Mutating a nanobody against an Hpt domain-containing protein

Our target is an Hpt domain-containing protein from Gammaproteobacteria.

Here is the target sequence: MTELSPRAQVLQAQLLRRYLDSIPEKLTQLADAWAVVQASAWSADSLARLKTPVHRLAGSAGSYGLEEVGLAARTLDASLKVSGPTPEQQDEIEQQLETLLCALAVAQKKT

And here is the nanobody we start from: QVQLQESGGGLVQPGGSLRLSCAASGTTFSSLLSGWYRQAPGKERELVASIISDDRTIYAESVEGRFTISRDNVKNTLYLQMNSLKPEDTAMYYCRDIMASSWGQGTQVTVSS

Folding the sequences together gives this model.
């Protein structure tokens, strides 16, 4: 039986609310990084810049109960380990990014 | 789901200008990321320009300084102003919103003397 005290429950809800309130900034950061990947023809520097916010989401979303965000972020994070992705890998990354953005948008609406 | 239709292409001489339009049907453009892409025969589709949220624009190096992307939220329309056109800009042009599910038919731009 893992029951939080009333005070711990309030703190957990406050932390979740702050995390949810940050989603618009996270969406903008991801969209910007993605646009730069495309504009640079998939340069290594641009992929590294995209990976950073994706990796943070992969590490944090599950702690806030955002399982769909976490799964999408971990999936994309793994795909971004590849240097110089092939056209097929690029299509997969695009689809995984779209999935992550949709999951974040859905989580945002749950406030 | 947003459905997008491109227009405004045509035949122009080098140095000329065109303005492409992309009308959204259904709901509005997402406020997140919209862009113009192009594909020349035998080449991969490439990003031309993106607009992120309300105020960040990003351009491919080959078009920077010559093309301008903009969005009119009242008309629910994305634009690409293309100036100083070159033969290398000849391609089929597509618009896309990050939340869209498919590519449209595109609009052809041909730059030749």
């Amino acid at each position: 039986m893992t029951e939080l005290s009333p005070r711990a429950q309030v703190l957990q809800a406050q932390l979740l609310r702050r995390y949810l309130d940050s989603i618009p900034e996270k969406l903008t950061q991801l969209a910007d990084a993605w646009a730069v990947v495309q504009a640079s023809a998939w340069s290594a520097d641009s992929l590294a810049r995209l990976k950073t916010p994706v990796h943070r989401l992969a590490g944090s979303a599950g702690s806030y109960g955002l399982e769909e965000v976490g799964l999408a972020a971990r999936t994309l994070d793994a795909s971004l380990k590849v240097s110089g992705p092939t056209p097929e890998q690029q299509d997969e990354i695009e689809q995984q990014l779209e999935t992550l953005l949709c999951a974040l948008a859905v989580a945002q609406k749950k406030t | 789901q947003v459905q997008l239709q491109e227009s405004g292409g045509g035949l122009v001489q080098p140095g000329g200008s065109l303005r492409l339009s992309c009308a959204a049907s259904g709901t509005t453009f997402s406020s997140l990321l919209s862009g113009w892409y192009r594909q020349a025969p035998g080449k991969e589709r490439e990003l031309v320009a993106s607009i992120i949220s309300d105020d960040r624009t990003i351009y491919a190096e080959s078009v920077e300084g010559r093309f301008t992307i903009s969005r009119d939220n009242v008309k629910n329309t994305l634009y690409l102003q293309m100036n100083s056109l070159k033969p290398e800009d000849t391609a089929m042009y597509y618009c896309r919103d990050i939340m869209a599910s498919s590519w449209g038919q595109g609009t052809q731009v041909t730059v030749s003397s």

Every structure and every effect on binding that follows is a computed prediction, and none has been measured.

We begin with I52→Y in the nanobody's CDR2, numbering residues sequentially along each chain. The isoleucine rests against the target's A31, D32 and A35. This variant shows a large loss in predicted affinity against the baseline, our best design so far. The tyrosine version cannot be placed reliably on the target, perhaps because a ring is too bulky so close to a helix. We keep the isoleucine.

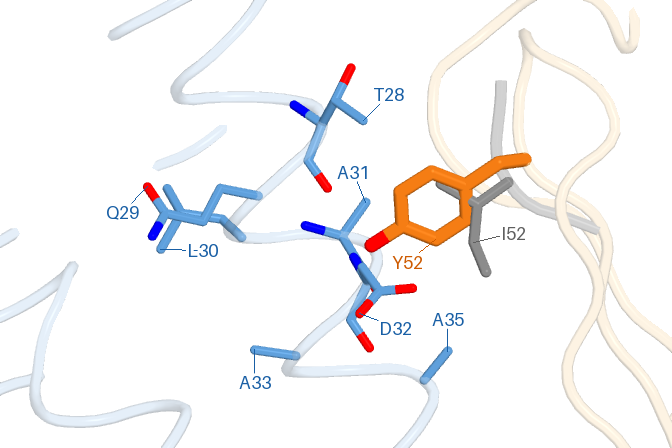
I52→Y is laid onto the earlier pose, with the old side chain gray, the new one orange, and target residues including A31, D32 and A35 blue. The close-ups each come from a single predicted structure, whose polar contacts are dashed; the description keeps to bonds found in a majority of the models.

Next comes L33→Y in CDR1, where the leucine touches the target's A31. The predicted outcome, with the baseline as our point of comparison, is a large loss. No trustworthy arrangement of the complex emerges, so we can only suspect that the ring lacks room. The baseline stands.

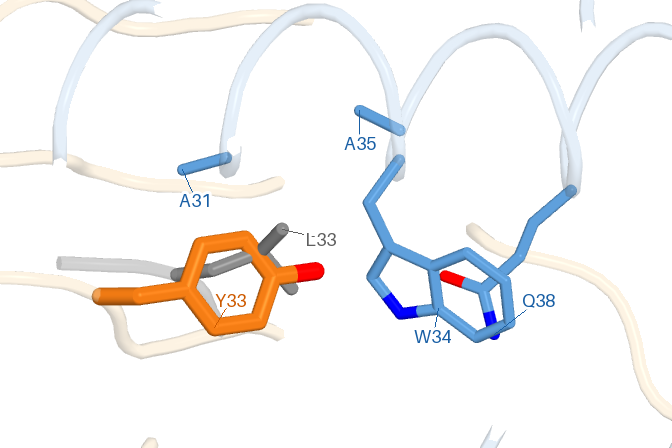
Here is L33→Y beside target residues A31, W34, A35 and Q38.

One position back, we try L32→V. This leucine lies against the target's L27, A31 and L101. The result is a large loss of modelled binding, and the nanobody's placement becomes uncertain. Valine is still hydrophobic, but its shorter, differently branched shape may fit this patch poorly. Leucine stays.

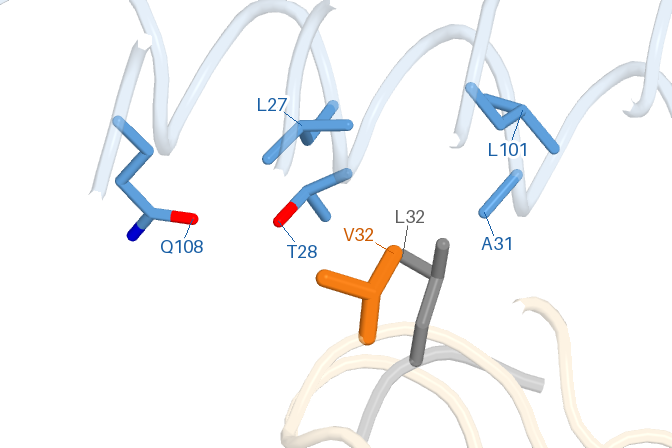
L32→V appears with target residues including L27, A31 and L101.

Now take L33→V, again replacing the leucine that meets the target's A31. Predicted affinity falls sharply, and we have no dependable contacts to read. Valine branches right next to the backbone, so it might disturb the shape of the loop. We set it aside.

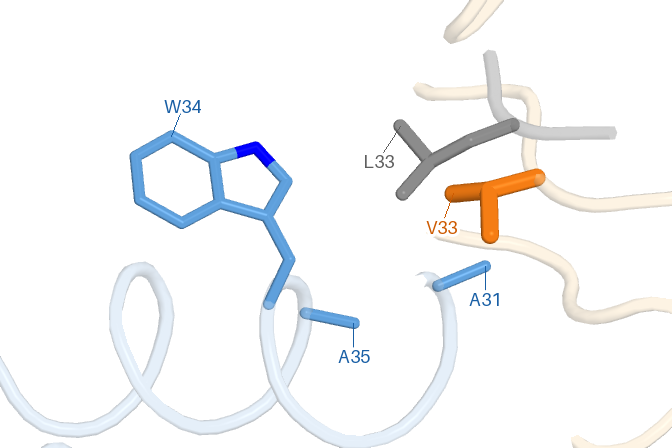
L33→V is shown near the target's A31, W34 and A35.

This step combines L32→G, I52→Y and I98→R. The first two remove side chains that flank the target's A31, while I98, in CDR3, leans on the target's E98 and L101. Against the baseline, the computed outcome is a heavy loss, with no clear binding position. The tyrosine was damaging alone and may be explanation enough, so we learn little about its companions. None is kept.

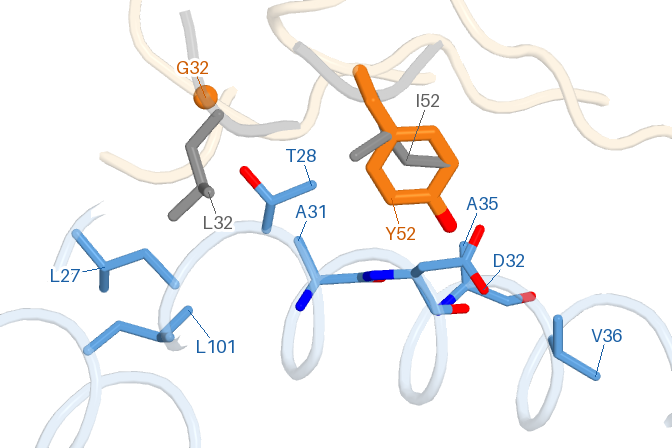
I52→Y and L32→G are overlaid on the earlier pose, near target residues L27, A31, D32 and L101.

We turn to L32→W, R56→T and Y59→L. The nanobody's L32 sits against the target's L27, A31 and L101. In CDR2, R56 forms a salt bridge with the target's D32, and Y59 only grazes the target's A39. The outcome is a large loss of predicted binding, without a convincing complex. Added bulk and a missing charge pair are both plausible causes, and we cannot separate them. The baseline is unchanged.

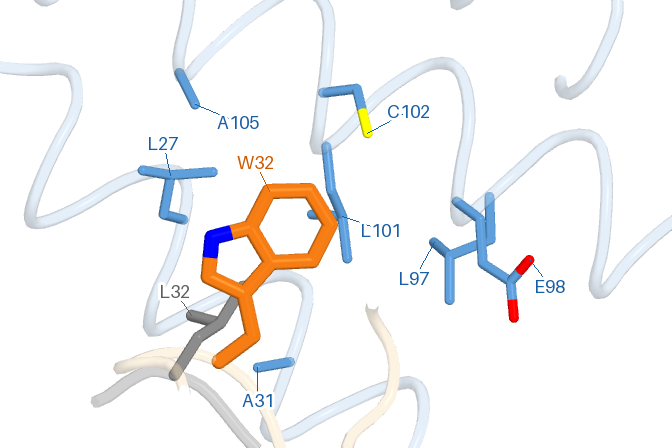
L32→W is set onto the earlier pose among target residues including L27, A31 and L101.

Now consider I52→L, which rearranges the side chain lying against the target's A31, D32 and A35. This variant gains predicted affinity and becomes our baseline. The leucine still touches A31 and D32, though no longer A35. Elsewhere, the nanobody's M99 picks up the target's L101, its S53 loses a hydrogen bond to the target's T28, and its I98 leaves the target's E98. Those exchanges do not obviously add up to a gain. Possibly, moving the branch away from the backbone lets the surfaces settle together more comfortably at the same side-chain size.

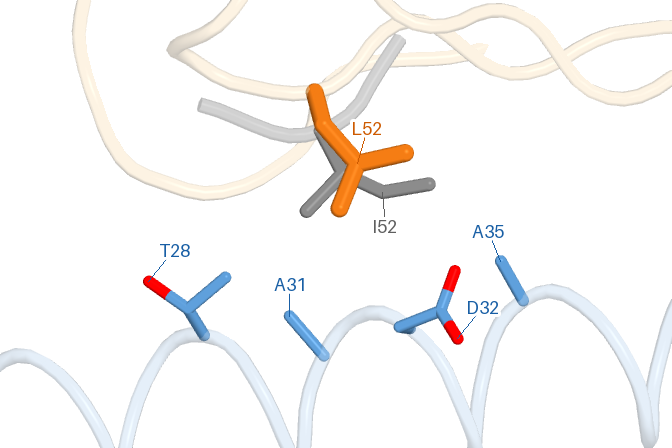
I52→L is seen against target residues T28, A31, D32 and A35.

From there we make S50→N, at a CDR2 serine that just brushes the target's A35. Compared with the new baseline, the expected outcome is a loss. Asparagine makes fuller contact with A35, but the nanobody's L33 comes away from the target's A31. The larger side chain may be propping the surfaces apart, so we retain serine.

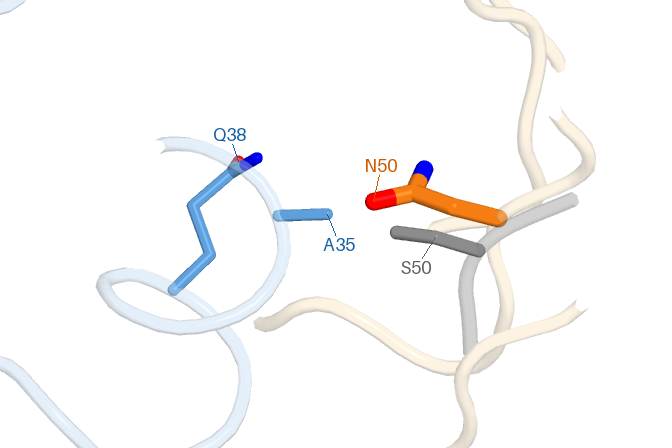
Here is S50→N with the target's A35 and Q38.

Our next mutation is S31→E in CDR1, where the serine has no consistent contact with the target. The outcome is a large loss of computed binding. Glutamate makes no consistent contact either, so contacts do not explain this result. One guess is repulsion at a distance, since the target site already carries acidic D32, E94 and E98. We leave the mutation behind.

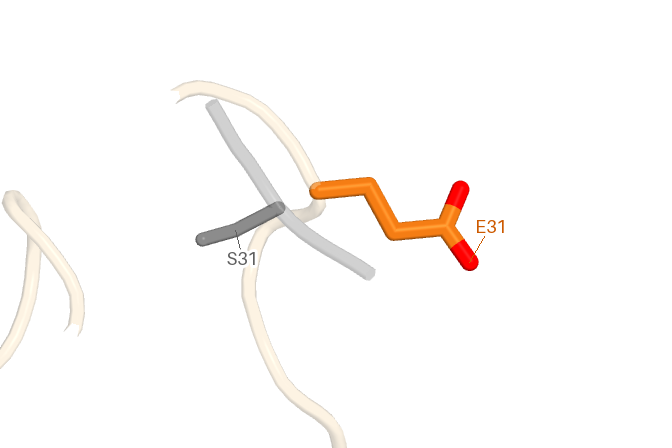
S31→E is shown with no target residue near enough to draw.

We return to the serine at the edge of the target's A35 with S50→L. Predicted affinity drops steeply, and the nanobody finds no well-defined seat. Both a polar and a hydrophobic replacement have now lost ground here, which suggests that size is the trouble. Serine remains.

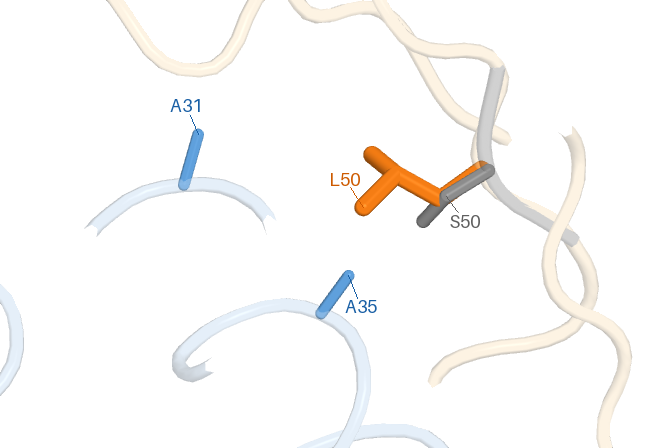
S50→L is placed on the earlier pose beside the target's A31 and A35.

Then we try L32→M, exchanging the leucine on the target's L27, A31 and L101 for an unbranched chain. Relative to the baseline, the prediction is a large loss, with the binding geometry unresolved. Methionine is similar in size but more flexible, so hydrophobic bulk alone seems insufficient. We do not carry it forward.

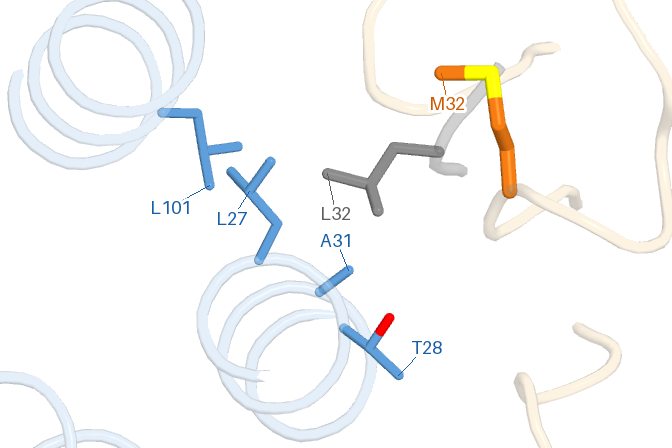
L32→M appears alongside target residues L27, T28, A31 and L101.

The next step makes S50→W, L52→F and R56→T together in CDR2. On the target, the serine skims A35, the leucine meets A31 and D32, and the arginine pairs with D32. The outcome is a severe loss of predicted binding, and no reliable structure accompanies it. The rings may crowd the helix just as the salt bridge disappears, though we cannot apportion the blame. All three are dropped.

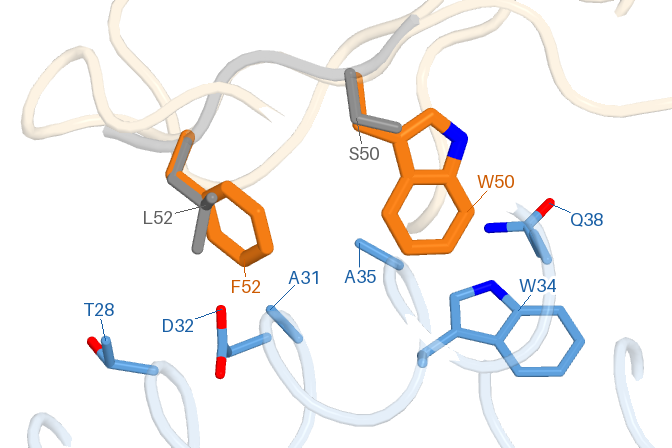
L52→F and S50→W are overlaid on the earlier pose near target residues including A31, D32 and A35.

What about L32→I, an isomer of the leucine that contacts the target's L27, A31 and L101? This variant has far lower predicted affinity, and its position on the target is uncertain. Size and hydrophobicity hardly change, which points to leucine's particular shape. We keep the baseline.

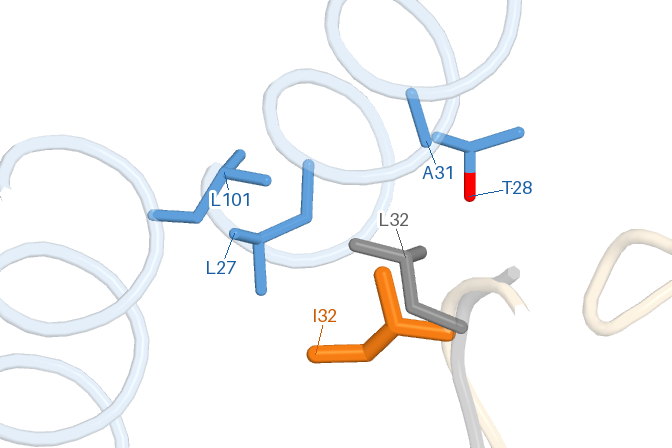
L32→I is drawn with the target's L27, T28, A31 and L101.

Now we combine I58→F, R96→K and I98→V. In the baseline, I58 rests on the target's A35, R96 forms salt bridges with the target's E94 and E98, and I98 lies against the target's W34 and L101. Set against that design, the modelled outcome is a large loss, leaving no credible complex to inspect. Lysine may span the glutamates less well, valine may fall short, or phenylalanine may crowd the helix. We adopt none of them.

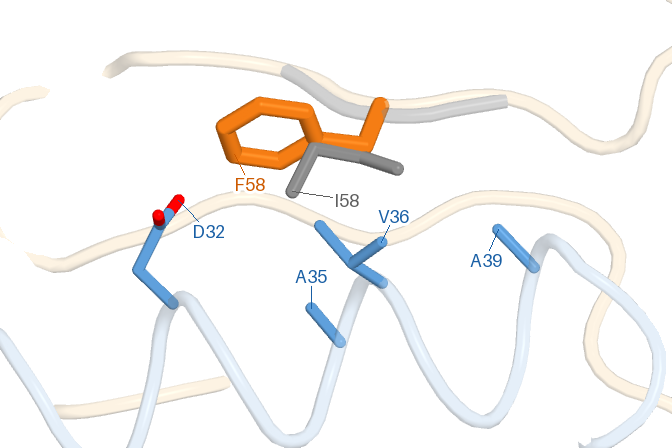
I58→F is laid onto the earlier pose by target residues D32, A35, V36 and A39.

Another combination is S53→I, I98→L and A100→G. Of these nanobody residues, only I98 holds steady contacts, with the target's W34 and L101. The result is a large loss of expected binding, and the placement is again doubtful. Reshaping residue 98 is a natural suspect, but the other mutations could alter their loops. The baseline holds.

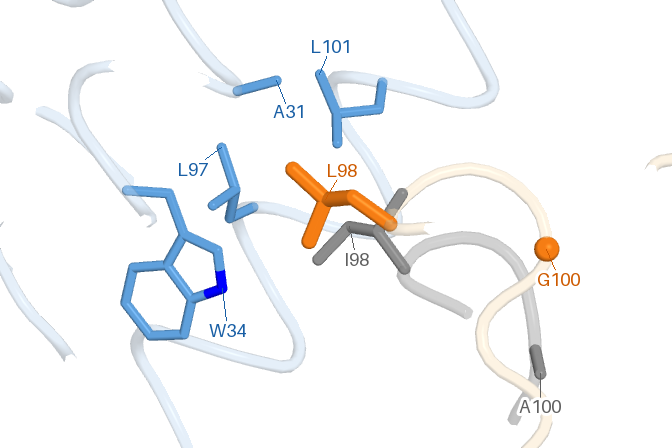
I98→L and A100→G are shown with target residues A31, W34, L97 and L101.

Next are L33→G, D54→G and I58→V. The leucine currently touches the target's A31 and A35, the aspartate has no lasting contact, and the isoleucine sits on the target's A35. This variant gains predicted affinity, and all three mutations enter the baseline.

Neither glycine makes steady contact, while valine keeps hold of A35. Around them the packing shifts: the nanobody's L52 moves from the target's A31 to A35, its L32 also leaves A31, and its I98 now reaches that alanine. Smaller side chains may let the loops settle differently, and removing a negative charge may suit this acidic site. Since the mutations arrive together, we cannot credit any one.

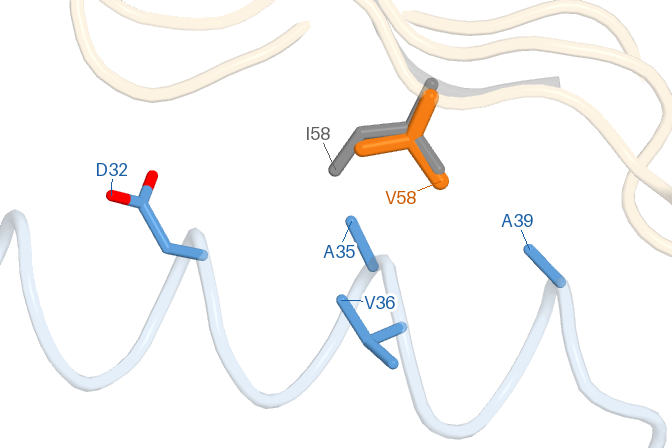
I58→V is seen beside the target's D32, A35, V36 and A39.

On this background we try L32→W, Y59→N and A100→V. The leucine now contacts only the target's L27, while the tyrosine and alanine lightly brush the target's A39 and E98, respectively. With the updated baseline for comparison, the predicted outcome is a large loss.

Tryptophan reaches the target's L27, T28 and A31, asparagine still grazes A39, and valine has no stable partner. The nanobody's S53 gains hydrogen bonds to the target's D32, and its V58 reaches A39. However, its L52 loses the target's A35 and its I98 loses the target's W34. The new contacts may come at the cost of more valuable packing, and we discard the set.

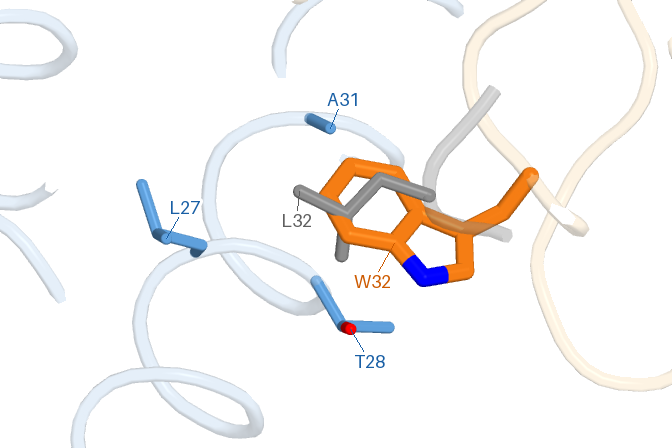
L32→W is shown near target residues L27, T28 and A31, with the old binder laid onto the new pose.

We also revisit L32→M, now that the leucine touches just the target's L27. The outcome is a large loss of predicted binding. Methionine keeps that contact, the nanobody's S53 gains hydrogen bonds to the target's D32, and its L47 reaches the target's A35. Yet its L52 and V58 both lose A35. This suggests that residue 32 influences how the neighboring loop sits, and we stay with leucine.

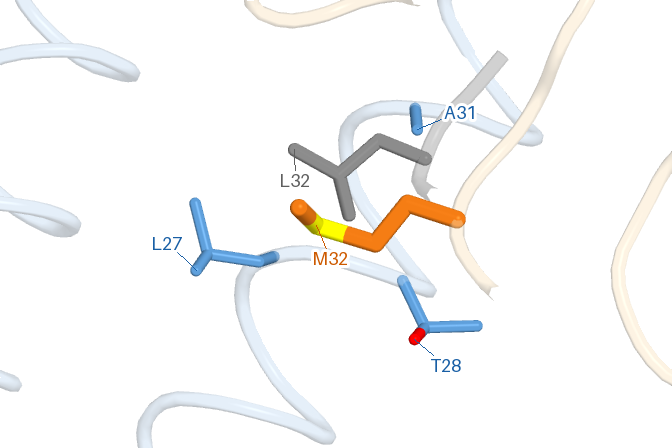
Here is L32→M beside the target's L27, T28 and A31.

Now take L32→D, L52→R and R56→E. On the target, the first leucine touches L27, the second touches D32 and A35, and the arginine pairs with D32. Predicted affinity falls a long way, with no dependable pose. Probably the charges are poorly tolerated where leucines were packed, and glutamate repels the aspartate that arginine attracted, though the effects are not separable. The baseline stays.

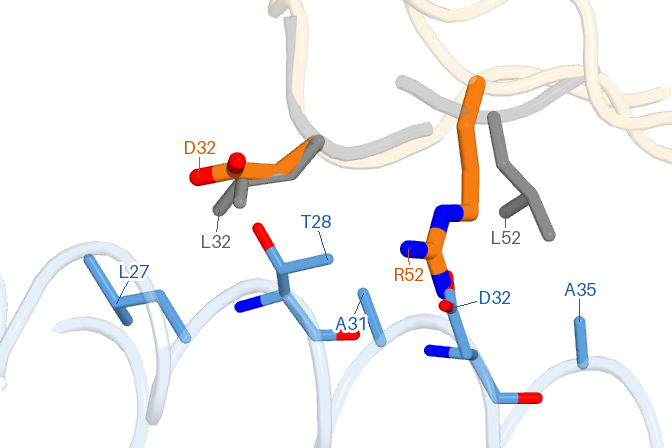
L52→R and L32→D are set onto the earlier pose near target residues including L27, D32 and A35.

Our best design therefore carries I52→L together with L33→G, D54→G and I58→V. It is predicted to bind far better than the starting nanobody, with moderate confidence in the modelled interface.

Here is its sequence: QVQLQESGGGLVQPGGSLRLSCAASGTTFSSLGSGWYRQAPGKERELVASILSGDRTVYAESVEGRFTISRDNVKNTLYLQMNSLKPEDTAMYYCRDIMASSWGQGTQVTVSS

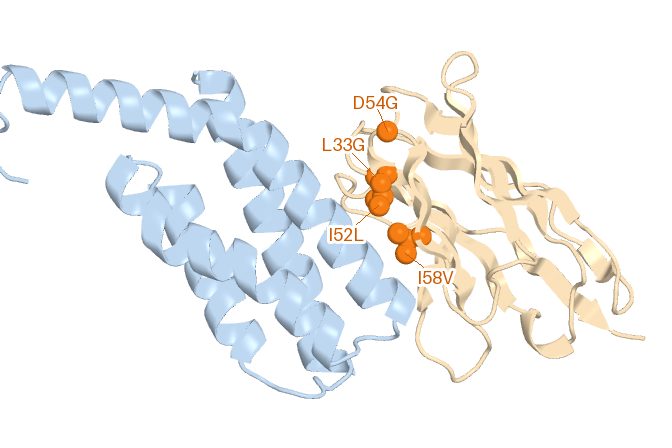
The whole final complex has the target in pale blue, the binder in pale orange, and side chains that differ from the start as orange spheres.

So what does this target want? The predictions favor closely fitted aliphatic side chains against its helices. That means leucine at nanobody position 32 against the target's L27, where every replacement tried loses, and leucine at 52 against the target's D32 and A35. Valine at 58 also covers A35, and isoleucine at 98 meets the target's A31, W34 and L101. Arginines supply the complementary charge, at 56 for the target's D32 and at 96 for its E94 and E98. Our evidence at 56, 58, 96 and 98 comes only from combined mutations.

The nanobody's Y37 hydrogen-bonds to the target's Q38, its L47 lies against Q38 and A39, and its M99 covers the target's L101 and C102, though none of these was varied. Around that interface, the predictions favor keeping serine at 50 and accept glycines at 33 and 54 alongside valine at 58. They argue against aromatic rings at 32 and 52, tyrosine or valine at 33, larger residues at 50, and glutamate at 31.